# Reading a minibinder's interface with a PIN domain

The surface our binder covers is mostly helical, with hydrophobic side chains in the middle and charged ones around the rim. It belongs to a PIN domain-containing protein from the Terrabacteria group.

Target sequence: MRVFVDTSGWIAIVDDSDRHHSEAKSHYLQLLRKRAGLLTSNYVLAETYTWLRYHAGHQYAIRFHQMITAAEGLGSLEVLWVDRAISDAAWEIFEKYSDQVFSFVDCTSFVLARRAKVNEVFAFDEHFAMMGFAMRP

Starting binder sequence: RDLEERIEVIKKTLEKILDLLEDYNKGGGKDSKDKSFIEVFAEIIKNAAEDLLNDDDDDDDDDDDDEEDDEDRRRRRRRRIRR

Predicted starting complex, target first:
């Protein structure tokens, strides 16, 4: 089972002020126990670091990075890389959906999650559902 | 062998948990973000330890097609039959 974790998912997991915190943390720990193949991207991480820096604190962005690095080094998380080919494909989506409020990071995630054939997306906004992904929790 | 690398990452992760516990205690135990990070780190380490225990039982890193009858010009070189 392969799960792509989006920015709203990471924030909910680590920020106890997030309205979805309990649910997100519980679901993430369950995915770890089930040995789900967890995926994210360098763009999602950059967005998450930036959010944590400005809304939770510099120290929490550092701790989040340490968590990501440990998860990747121990094989519980894979960080997919937005390279030029992914960025170009994402730009086509960004142009095509002019009346949707998709960020460019969302568009890179759509490309990566589709190519990785994920079973679910860990997120709390509706953008992934609009693009046909199964969202959880 | 990548066993040593996996052990080193586990050790570094344990050191991070200890640092987080110290910070949590300095804050009087009220910082729920530290608690959440500790819980996630702990689960990651638990999974890694379980993987090490399972890998110890079987040390062939590909998927095991038995070579048939022993033909071992080179022992089970696994690059042998990649799956």
């Amino acid at each position: 089972m392969r799960v792509f974790v989006d920015t709203s998912g990471w924030i909910a997991i680590v920020d106890d002020s997030d309205r979805h915190h309990s649910e997100a943390k519980s679901h993430y720990l369950q995915l770890l126990r089930k040995r789900a193949g967890l995926l994210t991207s360098n763009y999602v991480l950059a967005e998450t670091y930036t959010w944590l820096r400005y809304h939770a604190g510099h120290q929490y962005a550092i701790r989040f990075h340490q968590m990501i690095t440990a998860a990747e080094g121990l094989g519980s998380l894979e960080v997919l890389w937005v390279d030029r080919a992914i960025s170009d494909a994402a730009w086509e989506i960004f142009e095509k959906y002019s009346d949707q409020v998709f960020s460019f990071v969302d568009c890179t995630s759509f490309v990566l999650a589709r190519r990785a054939k994920v079973n679910e997306v860990f997120a709390f906004d509706e953008h992934f559902a609009m693009m046909g992904f199964a969202m959880r929790p | 062998r990548d066993l040593e690398e996996r052990i080193e990452v586990i050790k570094k992760t344990l050191e991070k948990i200890l640092d987080l516990l110290e910070d949590y205690n300095k804050g009087g135990g009220k910082d729920s973000k530290d608690k959440s990070f500790i819980e996630v780190f702990a689960e990651i380490i638990k999974n890694a330890a379980e993987d090490l225990l399972n890998d110890d039982d079987d040390d062939d890193d590909d998927d095991d097609d038995d070579e048939e009858d022993d033909e071992d010009r080179r022992r089970r070189r696994r690059r042998r039959i990649r799956r």

The binder's first helix runs past the target's Arg63, Gln66 and Leu74. Its second stretches from the target's Asp16, across Met67, to Arg35. Every structure and effect we discuss comes from computation, with nothing measured by experiment. Each trial edits the template, meaning the best design so far, and is judged against it.

## The rim and the central patch

We begin with Val9Leu/Asp51Trp, and the modelled interface deteriorates. In the first helix, leucine meets the same target residues as valine, Gly73 and Leu74. In the second, tryptophan rests against the target's Arg35 but cannot replace aspartate's salt bridge, and the binder's Asn47 and Glu50 lose side-chain links to that arginine too. The weakened polar network is the likelier cause.

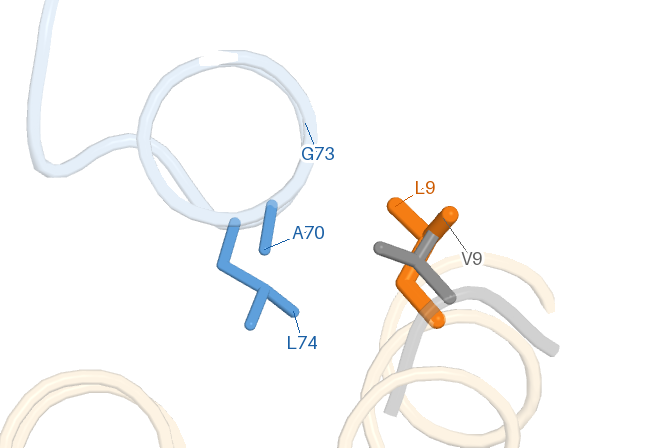
Val9Leu beside the target's Ala70, Gly73 and Leu74, with the old side chain gray, the new one orange and target residues blue. Each close-up shows one of several predicted models, with close polar atoms joined by dashes; a bond that most other predictions lack is treated as absent in the text.

Lys33Asn/Phe37Glu, early in the second helix, gives a predicted loss. Asparagine gives up lysine's salt bridges to the target's Asp15 and Asp16. Glutamate abandons the patch that phenylalanine fills among the target's Val14, Arg63, Phe64 and Met67. Either could be costly, and we keep the template.

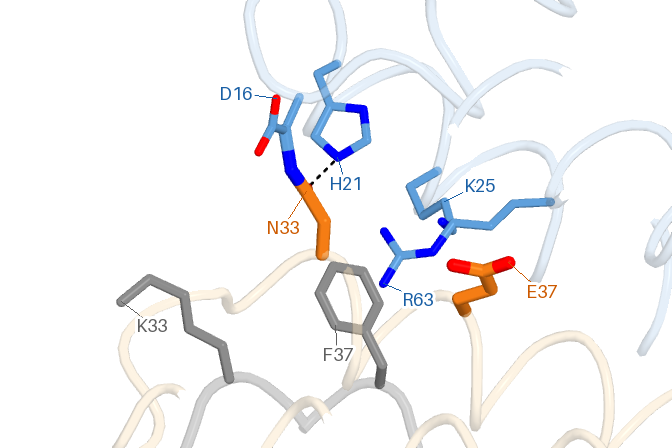
Lys33Asn/Phe37Glu, with the old binder laid onto the new pose, near the target's Asp16, His21, Lys25 and Arg63.

For Asp23Gln/Phe37Met/Phe41Arg, the predicted effect is strongly negative. The binder can no longer be placed reliably, so we cannot read new contacts. The edits remove a charge paired with the target's Arg63 and both rings flanking its Met67, plausibly dismantling the core.

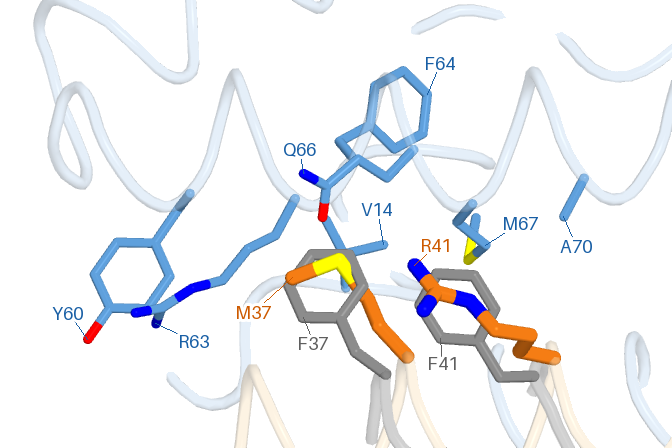
Phe37Met/Phe41Arg among the target's Val14, Tyr60, Arg63, Phe64, Gln66, Met67 and Ala70.

Leu20Tyr/Glu50Asp underperforms in silico. Tyrosine keeps leucine's contact with the target's Arg63 and adds a hydrogen bond to Gln66. The shorter aspartate, however, loses glutamate's salt bridge to the target's Arg35, which may outweigh that bond.

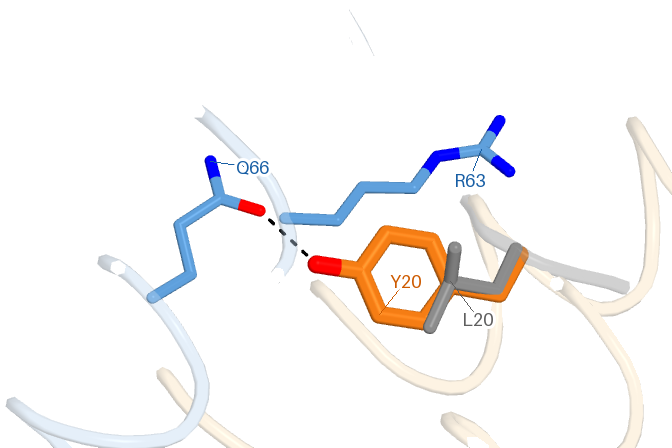
Leu20Tyr beside the target's Arg63 and Gln66.

## Along the second helix

With Ser36Thr, the modelled interface improves, and we have a new template. Serine hydrogen-bonds to the target's His21 and Lys25, whereas threonine nestles against both. Its extra methyl group probably fills the space better while leaving a hydroxyl available.

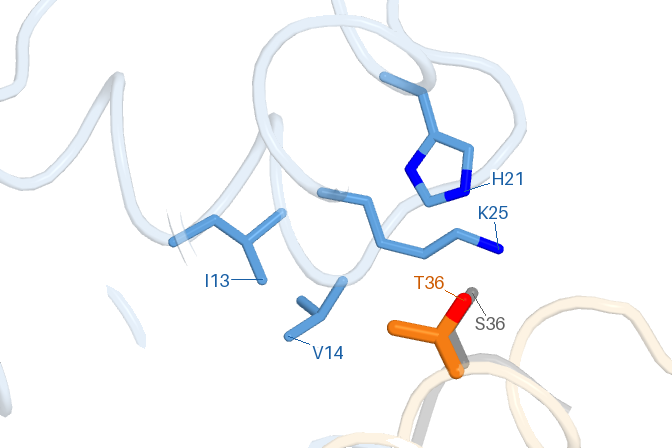
Ser36Thr among the target's Ile13, Val14, His21 and Lys25.

Ala48Leu is expected to hurt. Both side chains touch the target's Leu74, but with leucine, the binder's Val9 loses that residue and its Asn47 loses a hydrogen bond to the target's Arg35. Extra bulk here seems to displace the neighbors.

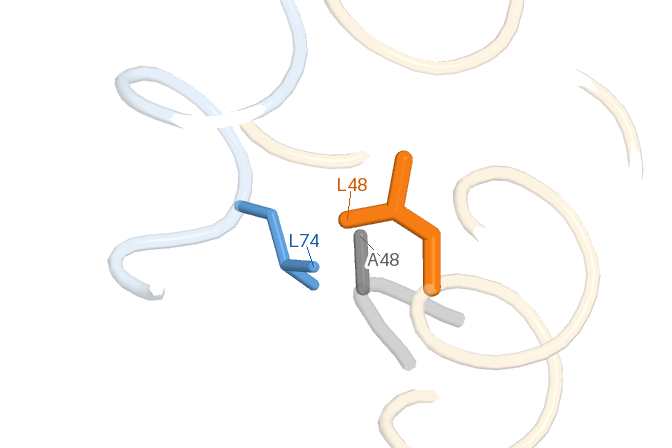
Ala48Leu against the target's Leu74.

Ser32Lys/Asp66Glu brings a predicted gain and is carried forward. Lysine stays against the target's Asp16, although serine's hydrogen bond goes. A positive charge may suit this acidic loop, but no salt bridge appears. The binder's loop position 66 has no lasting target contact either way, so the contacts leave the gain unexplained.

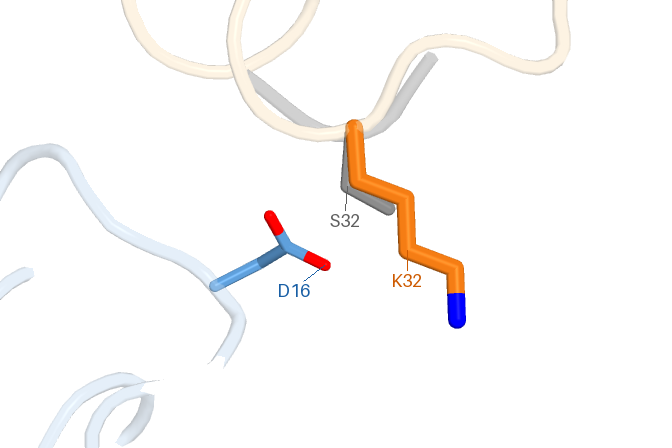
Ser32Lys beside the target's Asp16.

The predicted effect of Glu43Met is negative. Glutamate lies along the target's Leu32 and Arg33, forming a salt bridge with the latter. Methionine touches the target's Leu29 and Leu32 but lets go of the arginine, apparently a poor trade.

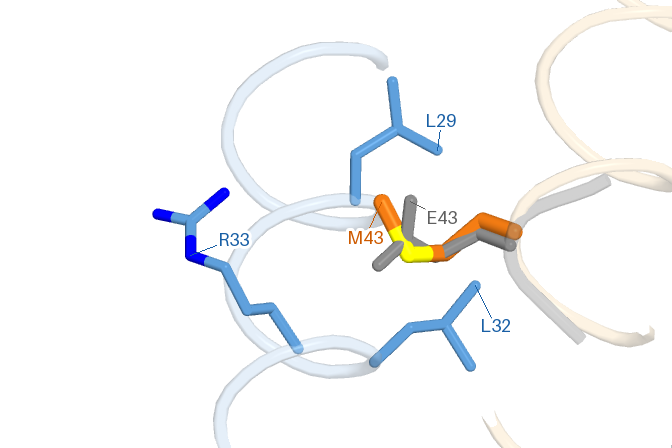
Glu43Met near the target's Leu29, Leu32 and Arg33.

Under Phe37Tyr/Asn47Glu, the modelled interface deteriorates. Tyrosine keeps the ring's contacts and adds a hydrogen bond to the backbone of the target's Tyr60. Glutamate forms a salt bridge with the target's Arg35, but sacrifices asparagine's hydrogen bonds to it and to the Leu32 backbone. Those lost bonds, or the cost of burying a hydroxyl, could be responsible.

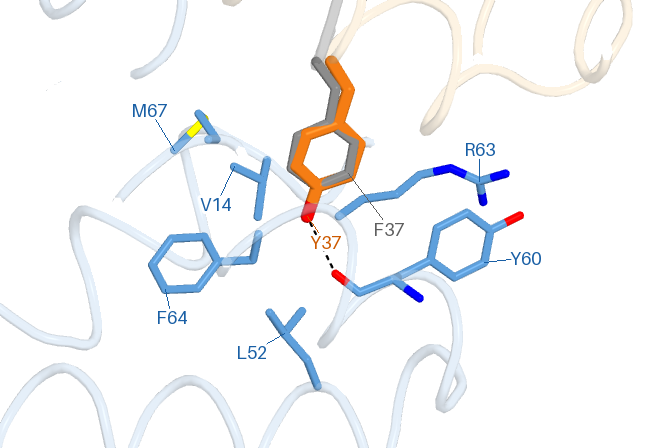
Phe37Tyr among the target's Val14, Leu52, Tyr60, Arg63, Phe64 and Met67.

Glu39Asp/Val40Ile yields a predicted loss. Aspartate preserves the salt bridge to the target's Lys25, and isoleucine, like valine, meets its Tyr28 and Met67. Farther away, the binder's Val9 and Asp31 lose packing contacts, perhaps reflecting a small shift in seating.

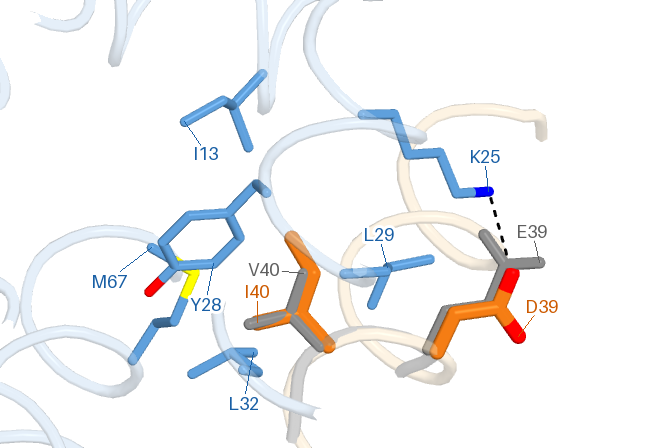
Glu39Asp/Val40Ile near the target's Ile13, Lys25, Tyr28, Leu29, Leu32 and Met67.

Asp19Glu/Asp23Glu/Val40Leu also underperforms in silico. Binder position 19 stays without a stable partner, and position 23 keeps its salt bridge to the target's Arg63. Leucine additionally reaches the target's Ile13, while the binder's Asp31, Lys33 and Thr36 each lose some packing. Position 40 may have little spare room, though neither enlargement is tested alone.

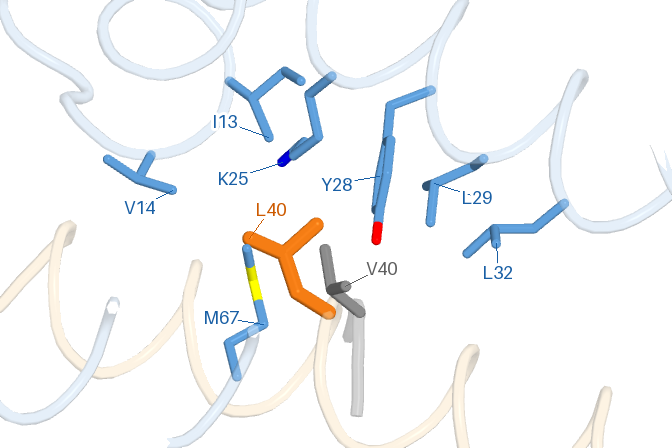
Val40Leu among the target's Ile13, Val14, Lys25, Tyr28, Leu29, Leu32 and Met67.

## The first helix and the surface around the target's Tyr60

Val9Gln/Lys16Ile outperforms the template in silico and replaces it. Glutamine keeps valine's contacts with the target's Gly73 and Leu74 and adds a hydrogen bond to the Gly73 backbone. Isoleucine takes over lysine's contact with the target's Gln66, without the charge. Either edit could supply the benefit.

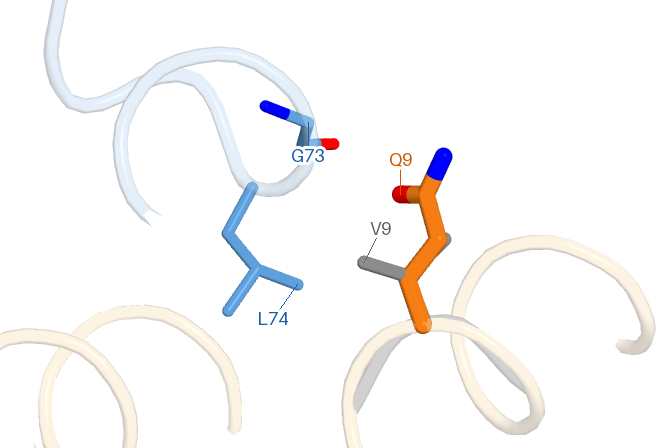
Val9Gln beside the target's Gly73 and Leu74.

Phe37Leu is expected to hurt. Leucine holds the target's Arg63 and Met67 and picks up Tyr60, but no longer reaches Val14 or Phe64. The binder's Asp31 also releases the target's Tyr60. This lone edit suggests that being hydrophobic is insufficient here, and that the ring's size and shape matter.

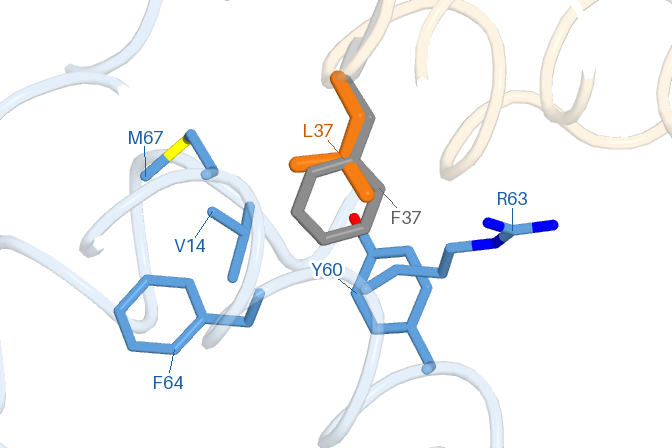
Phe37Leu among the target's Val14, Tyr60, Arg63, Phe64 and Met67.

With Leu20His/Asp31Asn/Lys33Arg, we see a large predicted loss. Histidine still contacts the target's Arg63. Asparagine, in the loop between the helices, only grazes the target's Tyr60, to which aspartate hydrogen-bonds. Arginine keeps lysine's salt bridge to the target's Asp16 but misses Asp15. Together they appear to loosen this end of the interface.

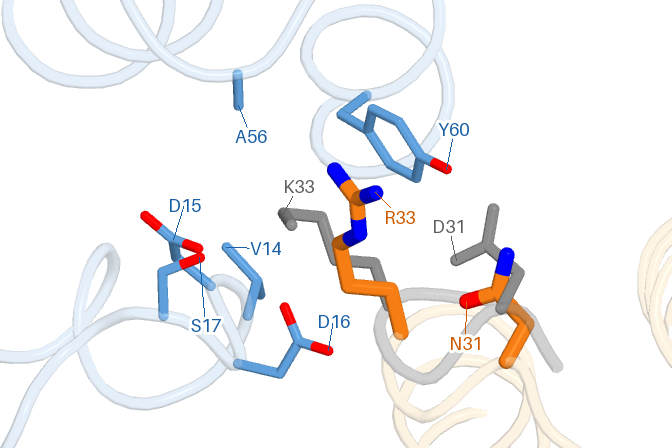
Asp31Asn/Lys33Arg near the target's Val14, Asp15, Asp16, Ser17, Ala56 and Tyr60.

Lys32Asn/Phe37Ile makes the modelled interface deteriorate sharply. Asparagine remains against the target's Asp16 but lacks lysine's charge. Isoleucine retains only the target's Arg63 and Met67, leaving Val14 and Phe64, and the binder's Thr36 loses the hydrogen bond it makes to the target's His21 in this template. An underfilled patch again looks likely, though both edits may contribute.

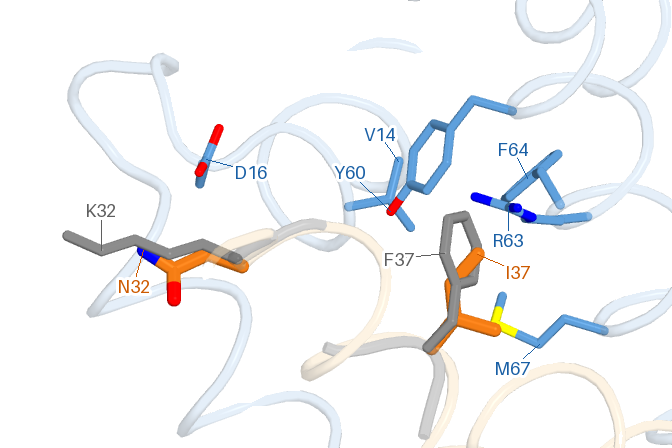
Lys32Asn/Phe37Ile near the target's Val14, Asp16, Tyr60, Arg63, Phe64 and Met67.

For Arg6Met/Leu20Ile/Asp34Leu, the predicted effect is positive, and all three edits enter the template. Methionine, like arginine, just brushes the target's Leu74, and isoleucine maintains the contact with its Arg63. Asp34, paired with that arginine in the starting design, now only skims the target's Tyr60, whereas leucine settles against it. Covering that aromatic ring is a plausible benefit, though we cannot separate the edits.

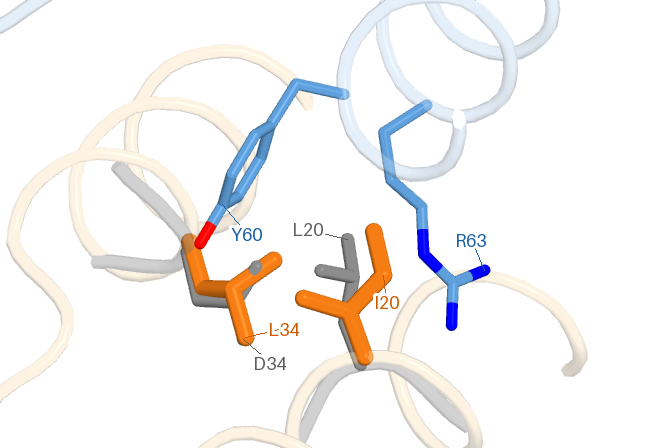
Leu20Ile/Asp34Leu beside the target's Tyr60 and Arg63.

Asp23Arg/Asp31Gly/Glu43Asp underperforms by a wide margin in silico. Arginine turns a salt bridge with the target's Arg63 into a meeting of positive charges, and glycine gives up the hydrogen bond and packing with its Tyr60. Aspartate preserves glutamate's contacts with the target's Leu32 and Arg33, so suspicion falls mainly on the first two edits.

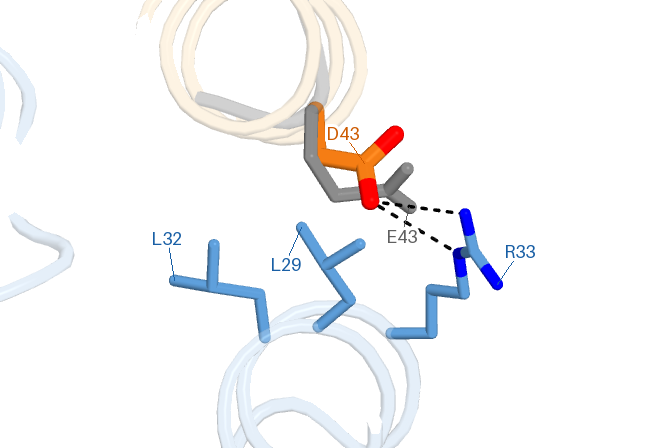
Glu43Asp near the target's Leu29, Leu32 and Arg33.

## What this surface wants

The best design overall carries Arg6Met/Val9Gln/Lys16Ile/Leu20Ile/Ser32Lys/Asp34Leu/Ser36Thr/Asp66Glu. It far outperforms the start in silico, and its interface is modelled with confidence. Gln9's hydrogen bond is absent from this model, so we should not lean on it.

Final binder sequence: RDLEEMIEQIKKTLEIILDILEDYNKGGGKDKKLKTFIEVFAEIIKNAAEDLLNDDDDDDDDDDDEEEDDEDRRRRRRRRIRR

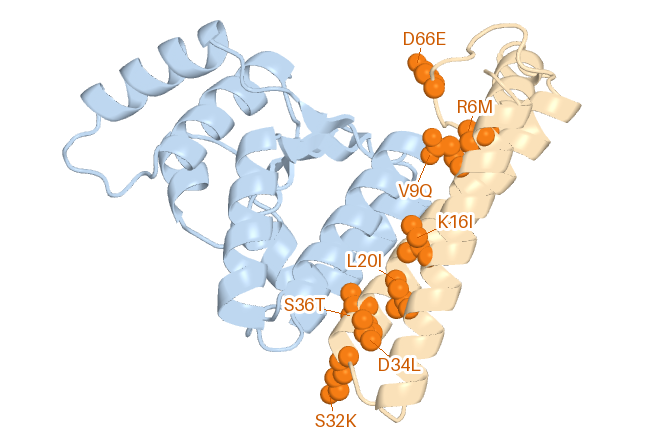
The whole final complex, with the target pale blue, the binder pale orange and side chains that differ from the start shown as orange spheres.

The predictions favor a closely fitted hydrophobic core, with the binder's Phe37, Val40 and Phe41 around the target's Met67, and its Ile44 and small Ala48 against the target's Leu74. Threonine is preferred to serine at binder position 36. Ile16, Ile20 and Leu34 are compatible with the binder's edges, although each arrives with other edits.

Around that core, the predictions favor complementary charges and hydrogen bonds. The binder's Lys33 faces the target's Asp15 and Asp16, and its Asp31 bonds to the target's Tyr60. Acidic binder residues at 23, 39 and 43 meet the target's Arg63, Lys25 and Arg33 respectively, while the binder's Asn47, Glu50 and Asp51 gather around the target's Arg35.

On this computed evidence, we should avoid replacing the ring at binder position 37, adding bulk at 48 and probably 40, trading rim salt bridges for hydrophobic contact, or placing a positive charge opposite the target's Arg63.